Tuning a nanobody against Blastocystis NDUFA2

The target is subunit NDUFA2 from Blastocystis, or possibly one domain of it: MAWRYKLGKCLQEVRFLYCESSAGSKGVRDFIEKQYYSLKAMNPILPIIVRECDGTRAKVLARYDYNNMRELDLEDMTDKEVENCMKRLVEIGEVMPKCPTAIPRPESVV

The starting binder is a nanobody (VHH): EVQLVESGGGVVQPGGSLRLSCVASRITLKNYIIAWYRQTPGNQRDWLATIWEAGLTDYADSVKGRFTVSRDNAKNTVYLQMNSLRPEDTALYYCRDLNTPYWGQGTLVTVSS

Co-folded model of the target and the binder:
């Protein structure tokens, strides 16, 4: 649970891309259905963008400080595997360089 | 486009060890998230291990404690060290950049007495 509160502390933006109907996007659809609203409630300032695009492979894009980006292909993953990917994206973000002038994250404003 | 090449497969007796290599020809692997998979005929590819940035690693339960993934940035190579090999580890092994859907040709590992 701790990583979920850190999502907005470590990332500047999260974007999910997936197909509404494909089997390959089922894990991402299930993850979003189960966890999107709790993640948004825990990270109210963090943009969590969900885009459905017919025929696309399932992906997540994580944006960090200095416009560092990580893109992961989530096609054919289960919702638990997608969750683990999100946990790891937060954990690598904890050790990334942070810009002092970046838009404040909820926990960094105090 | 990233091109990854697997190597180091071969024939080994049960209980033996092998080290597989995953080499990129056009990019520096230091900043890439690399996963190992294996496949037997007629089955889906099974995930085995992932190496993330900052030394983070994940392992499937079936190989935890026997396999180790590592990165050598000086050689631009990701390794899969496989110890205590069993006949059921016989498969075609792949490395993959998790950013892309690309699959290479793989490297064959055969564990037989």
């Amino acid at each position: 649970m701790a990583w979920r509160y850190k999502l907005g502390k470590c990332l500047q933006e999260v974007r999910f891309l997936y197909c509404e109907s494909s089997a390959g996007s089922k894990g991402v659809r299930d993850f979003i259905e189960k966890q999107y609203y709790s993640l948004k409630a825990m990270n109210p300032i963090l943009p969590i963008i969900v885009r459905e695009c017919d025929g696309t492979r399932a992906k997540v894009l994580a944006r960090y400080d200095y416009n560092n980006m990580r893109e992961l292909d989530l096609e054919d993953m289960t919702d638990k595997e997608v969750e683990n990917c999100m946990k790891r994206l937060v954990e690598i973000g904890e050790v990334m360089p942070k810009c002092p002038t970046a838009i404040p994250r909820p926990e960094s404003v105090v | 486009e990233v091109q990854l090449v697997e190597s180091g497969g071969g024939v080994v007796q049960p209980g033996g060890s092998l080290r597989l290599s995953c080499v990129a020809s056009r990019i520096t692997l230091k900043n890439y998230i690399i996963a190992w998979y294996r496949q037997t005929p007629g089955n889906q590819r099974d995930w085995l291990a992932t190496i993330w940035e900052a030394g983070l690693t994940d392992y499937a339960d079936s190989v935890k404690g026997r396999f180790t993934v590592s990165r050598d940035n000086a050689k631009n190579t990701v390794y899969l060290q496989m110890n205590s090999l069993r006949p059921e580890d016989t498969a075609l092994y792949y490395c993959r950049d998790l950013n892309t859907p690309y699959w290479g040709q793989g490297t064959l590992v055969t564990v037989s007495s």

The site combines a target strand, R70 to D73, with a helix bearing N84, C85, R88 and I92, and a loop carrying R57. The binder's CDR2 lies mainly against the helix, while its CDR3 runs beside the strand. Numbering is sequential along each chain, not an antibody scheme. All structures and outcomes here are model predictions, and experiments might show something different.

Each round is compared with the parent sequence, the best design so far. Mutated residues always belong to the binder, and the partners they contact belong to the target.

Round 1 tries I33→V in CDR1 and L98→V in CDR3, and predicted binding is much weaker. In the parent, I33 only grazes the target's L72, and L98 makes a backbone-to-backbone hydrogen bond with D73. Both mutations shorten a hydrophobic side chain, but the variant cannot be placed reliably, so contacts do not explain the loss.

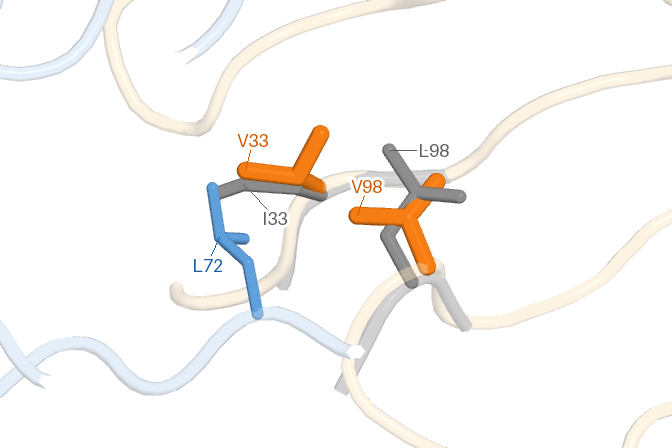
L98→V and I33→V near the target's L72, overlaid on the parent's pose, with old side chains gray, new ones orange and target residues blue. These views use one predicted model apiece and draw its polar contacts as dashes; a bond that most other predictions lack is treated as absent in the text.

Round 2 combines I33→M in CDR1 with A54→L and L56→K in CDR2. The result is inferior by the score. The parent's A54 just reaches the target's V95, and L56 rests against R88. Lysine would put a positive charge beside that arginine, but with no dependable pose, repulsion is only a guess.

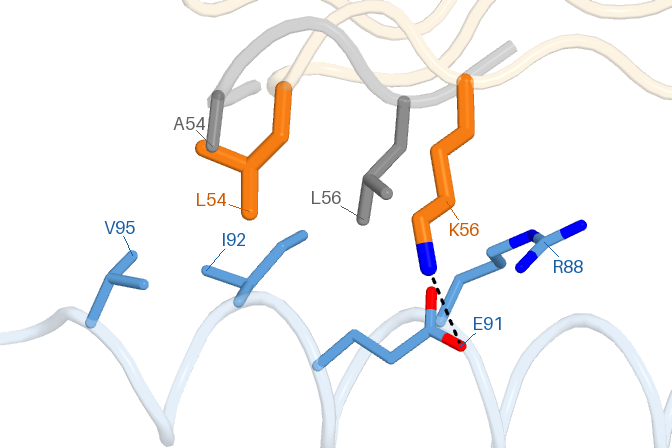
L56→K and A54→L with the target's R88, E91, I92 and V95.

Round 3 makes L56→Q in CDR2 and P101→F in CDR3, giving far weaker predicted binding. L56 lies against the target's R88 and P101 against its R57. One position turns polar and the other becomes a bulky aromatic, and the model finds no convincing placement that would show which matters.

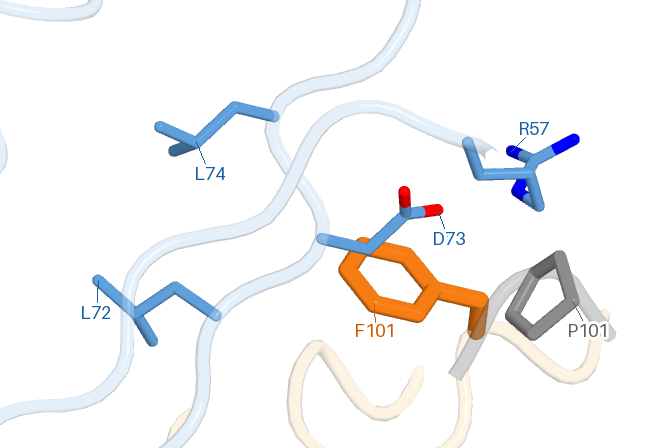
P101→F overlaid on the parent's pose, with the target's R57, L72, D73 and L74.

With E53→Y in CDR2 and R96→K and L98→H in CDR3, round 4 has weaker predicted binding. Tyrosine keeps E53's packing against the target's R70 and I92 and hydrogen bonds to the E71 backbone, but gives up the salt bridge to R70. K96 loses the arginine's salt bridge to D73 and holds no lasting contact, while H98 still bonds to the D73 backbone.

Elsewhere, the binder's W52 and L56 gain contact with I92 and its N99 bonds to the E71 backbone, while D58 loses a hydrogen bond to N84 and P101 leaves R57. The two missing salt bridges plausibly outweigh the gains.

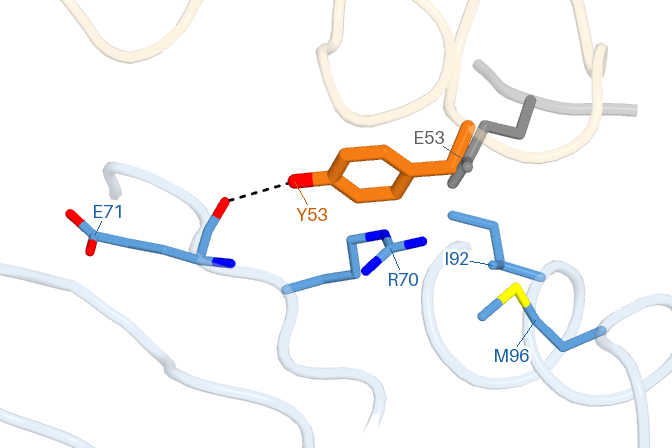
E53→Y with the target's R70, E71, I92 and M96.

Round 5 pairs E53→D in CDR2 with T100→S in CDR3, and the variant is markedly inferior by the score. Aspartate keeps the charge but is one carbon shorter, so it may struggle to reach the target's R70 and I92. T100 only brushes D73. An uncertain pose leaves the cause open.

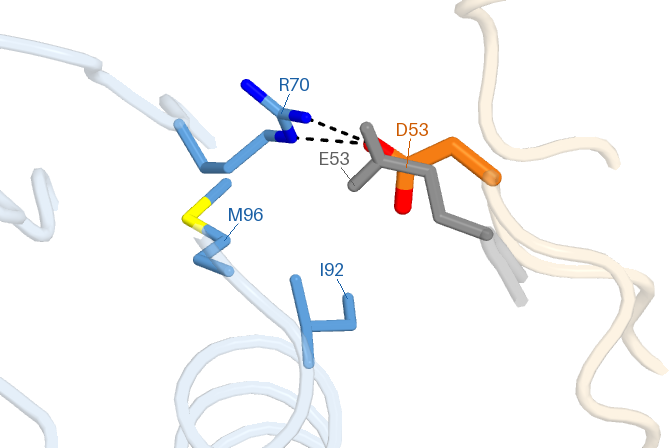
E53→D with the target's R70, I92 and M96.

Round 6 alters CDR3 with R96→A, N99→T and P101→G. Predicted binding is much weaker, and no trustworthy pose emerges. In the parent, these residues meet the target's D73, E71 and R57, respectively. Alanine cannot form the salt bridge to D73, a possible cost that cannot be separated from the other two mutations.

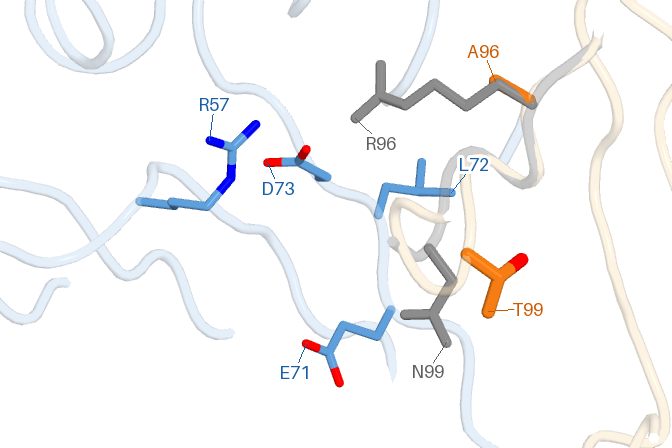
N99→T and R96→A overlaid on the parent's pose, with the target's R57, E71, L72 and D73.

In round 7, CDR2 takes E53→Y, L56→F and D58→L, and predicted binding is far weaker. Besides enlarging the residue beside the target's R88, this removes two acids: E53, which pairs with R70, and D58, which pairs with R88 and hydrogen bonds to N84. The placement is unreliable, but lost charge complementarity is a reasonable suspect.

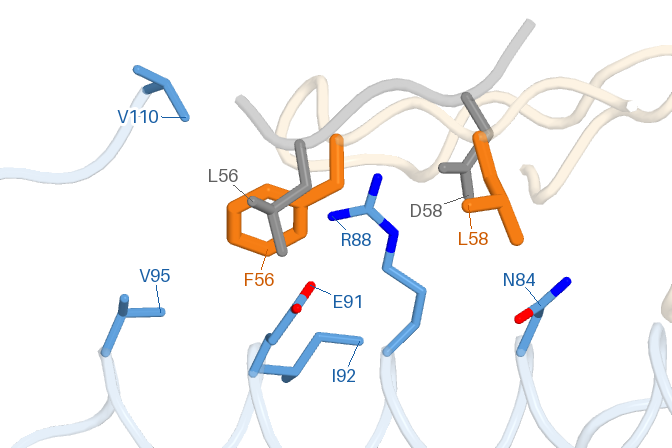
L56→F and D58→L with the target's N84, R88, E91, I92 and V95.

Round 8 introduces N31→R in CDR1 and R96→V in CDR3, which together are far inferior by the score. N31 sits at the edge of the target's R70, where another arginine could be repelled, and valine cannot replace R96's salt bridge to D73. Neither inference can be checked without a settled pose.

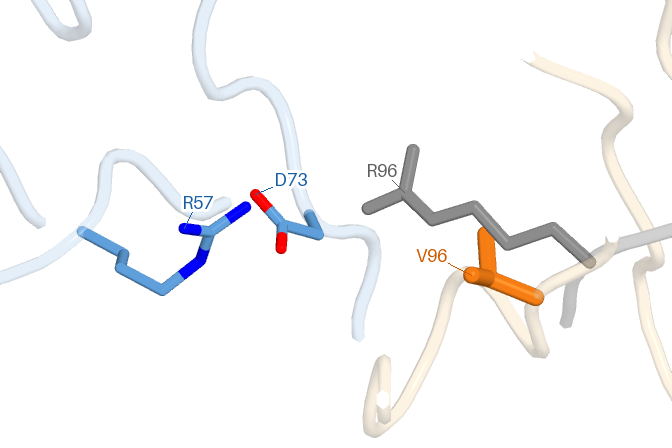
R96→V with the target's R57 and D73.

Round 9 tests L56→M in CDR2 and L98→I in CDR3. Predicted binding is much weaker. Both swaps keep hydrophobic character, at positions that meet the target's R88 and the D73 backbone. Even so, the model cannot dock the variant with any certainty, and the contacts offer no explanation.

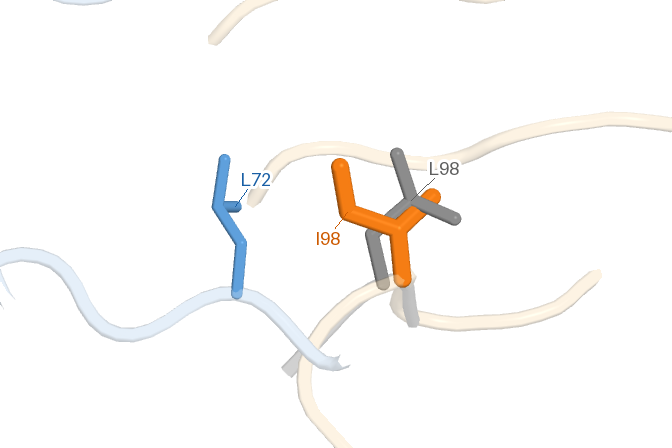
L98→I overlaid on the parent's pose, with the target's L72.

Round 10 brings together L98→V and P101→G in CDR3, and predicted binding is much stronger. V98 keeps the backbone hydrogen bond to the target's D73 and adds side-chain packing against L72. G101 gives up proline's packing against R57 and only skims R57 and D73. The binder's R96 gains a hydrogen bond to the E75 backbone, and its N99 gains one to the E71 backbone.

Valine favors extended backbones and glycine adds flexibility, so the pair may let CDR3 settle along the strand. Each has already appeared in a losing combination, and neither earns the credit alone. Both enter the parent sequence.

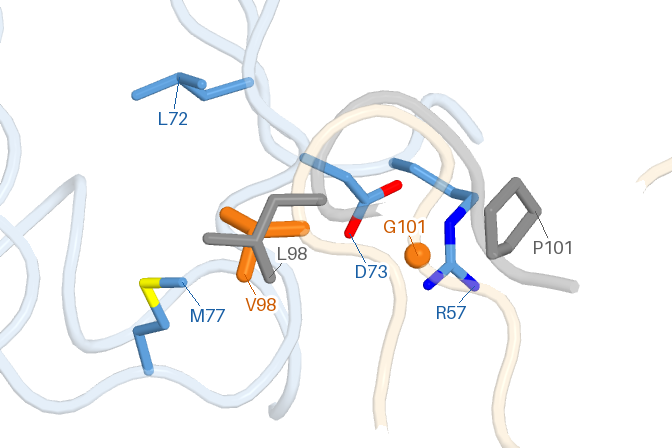
L98→V and P101→G with the target's R57, L72, D73 and M77.

Round 11 applies T57→D and D58→Y in CDR2, and proves greatly inferior by the score. The binder's T57 hydrogen bonds through its backbone to the target's R88, while D58 engages R88 and N84. The pose is unresolved, but an acid shifted one place along the chain may not point the right way to keep the salt bridge.

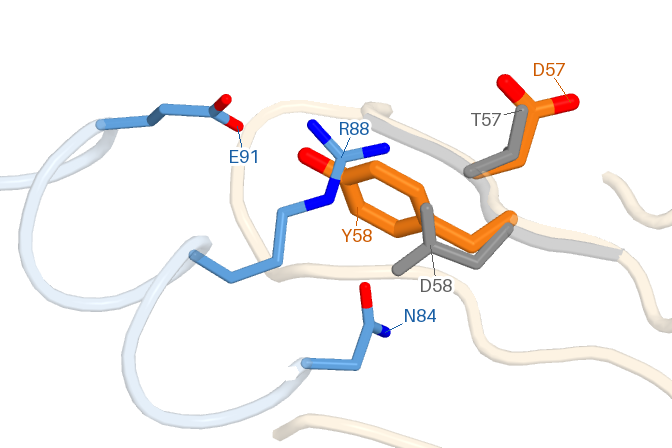
D58→Y and T57→D overlaid on the parent's pose, with the target's N84, R88 and E91.

For round 12, the mutations are I34→L in CDR1 and W52→F and E53→P in CDR2. Predicted binding is far weaker, with no credible placement. I34 has no consistent partner, whereas W52 now spans the target's L72, C85, R88 and I92. Phenylalanine offers a smaller ring, and proline both removes the charge facing R70 and constrains the loop. Any of the three could contribute.

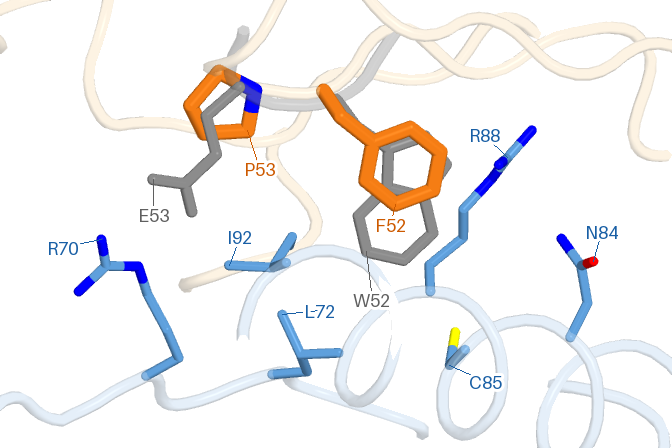
W52→F and E53→P overlaid on the parent's pose, with the target's R70, L72, C85, R88 and I92.

Round 13 joins E53→I and L56→M in CDR2 with G101→Q in CDR3, for much weaker predicted binding. Isoleucine cannot pair with the target's R70, methionine changes the shape presented to R88, and glutamine adds bulk near R57 and D73. The model gives no firm pose to distinguish these effects.

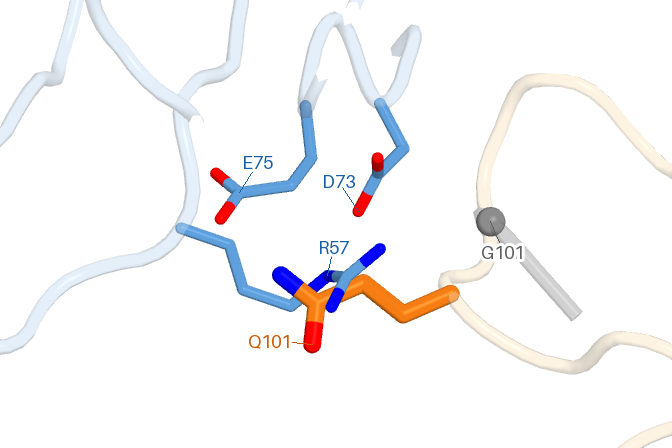
G101→Q overlaid on the parent's pose, with the target's R57, D73 and E75.

Round 14 repeats I33→M, A54→L and L56→K on the current parent, and the result is superior by the score. M33 now sits against the target's L72, and L54 covers I92 and V95, which alanine did not steadily reach. K56 still leans on R88, despite their like charges. The binder's framework residue Y37 gains a hydrogen bond to E81, while W52 loses contact with L72, E53 its packing against R70, and D58 its hydrogen bond to N84.

Added hydrophobic contact probably drives the gain. Since the same trio loses in round 2, its value appears to depend on the remodelled CDR3. All three mutations are carried forward.

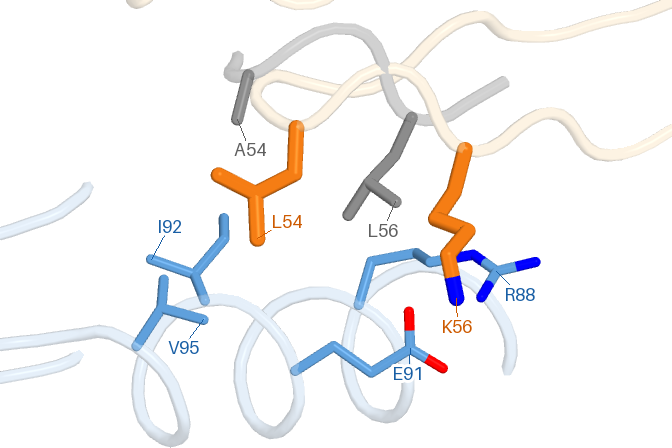
L56→K and A54→L with the target's R88, E91, I92 and V95.

Round 15 puts N99→S and G101→R into CDR3, and predicted binding is much weaker. Serine may be too short to keep N99's hydrogen bond to the target's E71 backbone, and arginine brings bulk and positive charge near R57. Both ideas remain tentative because the placement is doubtful.

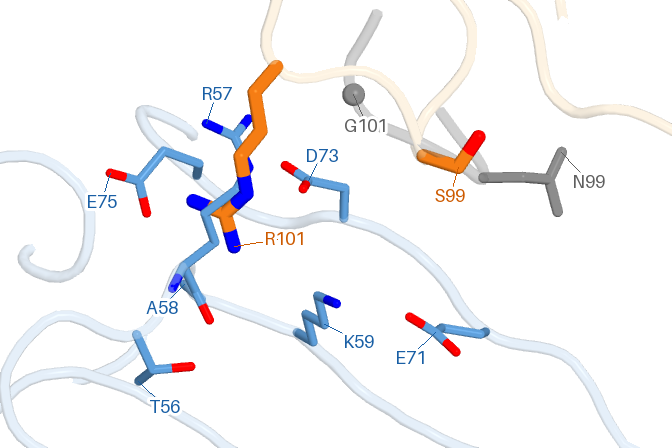
N99→S and G101→R overlaid on the parent's pose, with target residues including R57, E71, D73 and E75.

Round 16 carries T57→M and D58→N in CDR2 along with N99→S in CDR3. It is far inferior by the score. M57, like the threonine in this parent, makes only glancing contact with the target's R88. Neutral N58 loses the salt bridge to R88 and the packing against N84, and S99 loses the hydrogen bond to the E71 backbone. Weakening the hold on both helix and strand likely explains the drop.

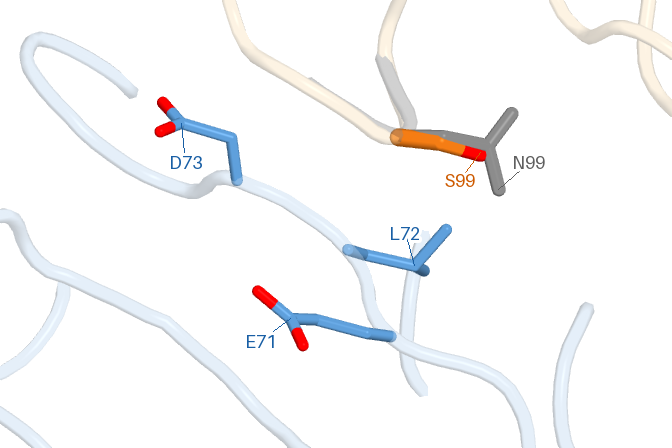
N99→S with the target's E71, L72 and D73.

In round 17, K56→F in CDR2 accompanies N99→P and G101→D in CDR3, and predicted binding is far weaker. Phenylalanine removes the like charge beside the target's R88, and aspartate lands near both R57 and D73. Proline has no hydrogen to donate to the E71 backbone. That could be costly, though no clear pose is available to confirm it.

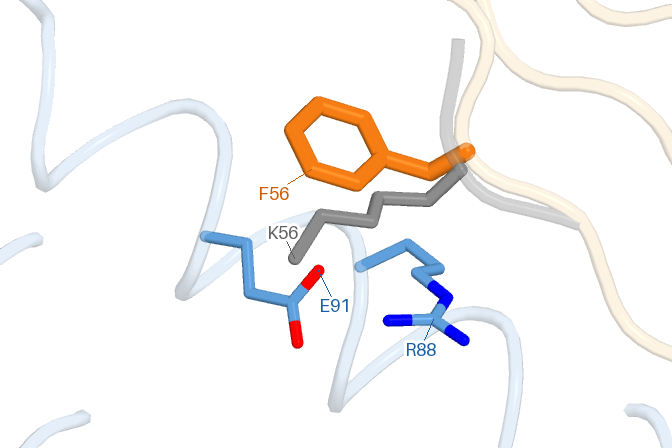
K56→F overlaid on the parent's pose, with the target's R88 and E91.

Round 18 makes W52→Y and K56→L in CDR2, and predicted binding is stronger. Tyrosine keeps tryptophan's contacts with the target's C85 and R88. Leucine, the original residue at position 56, rests against R88 without a competing positive charge. The binder's E53 regains its packing against R70, and its R96 adds a hydrogen bond to the D73 backbone. Relief of repulsion is a plausible reason, although the smaller ring may also help. Both mutations are kept.

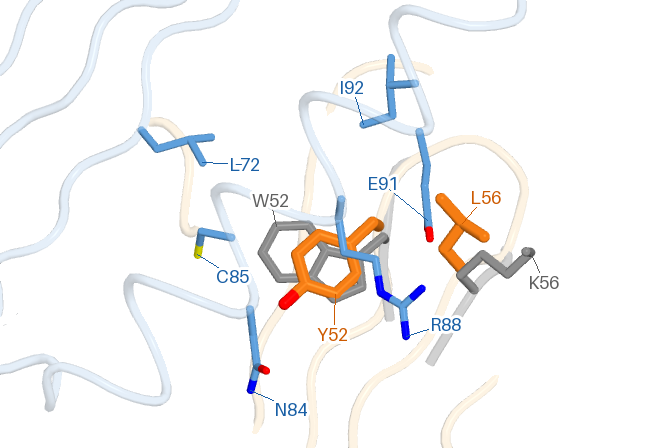
W52→Y and K56→L with the target's L72, N84, C85, R88, E91 and I92.

The round 18 design is the best overall: EVQLVESGGGVVQPGGSLRLSCVASRITLKNYMIAWYRQTPGNQRDWLATIYELGLTDYADSVKGRFTVSRDNAKNTVYLQMNSLRPEDTALYYCRDVNTGYWGQGTLVTVSS

It differs from the start by I33→M, W52→Y, A54→L, L98→V and P101→G. Its predicted binding is much stronger than the starting design's, and the model places the interface with confidence.

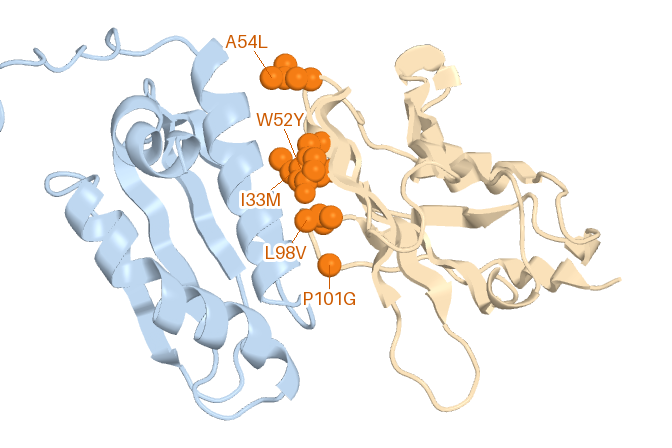
The whole final complex, with the target pale blue, the binder pale orange and the side chains that differ from the start as orange spheres.

Against this target, the predictions favor hydrophobic packing held in place by charge pairs. On the strand, the binder's M33 and V98 meet the target's L72, V98 pairs with the D73 backbone, and N99 bonds to the E71 backbone. The favored valine at 98 comes with glycine at 101. On the helix, the predictions favor an aromatic Y52 against C85 and R88, a leucine at 54 over I92 and V95, and an uncharged leucine at 56 beside R88. The framework's Y37 and W47 add contacts with the target's E81.

Three salt bridges persist from start to finish: the binder's E53 to R70, D58 to R88, and R96 to D73. Every variant that replaces one of these binder residues, or N99, is inferior by the score, though always alongside other mutations. The predictions therefore favor keeping them, and avoiding bulk at 101 and probably positive charge beside R88. They also favor judging mutations in context, since a set that loses on one parent can win on another.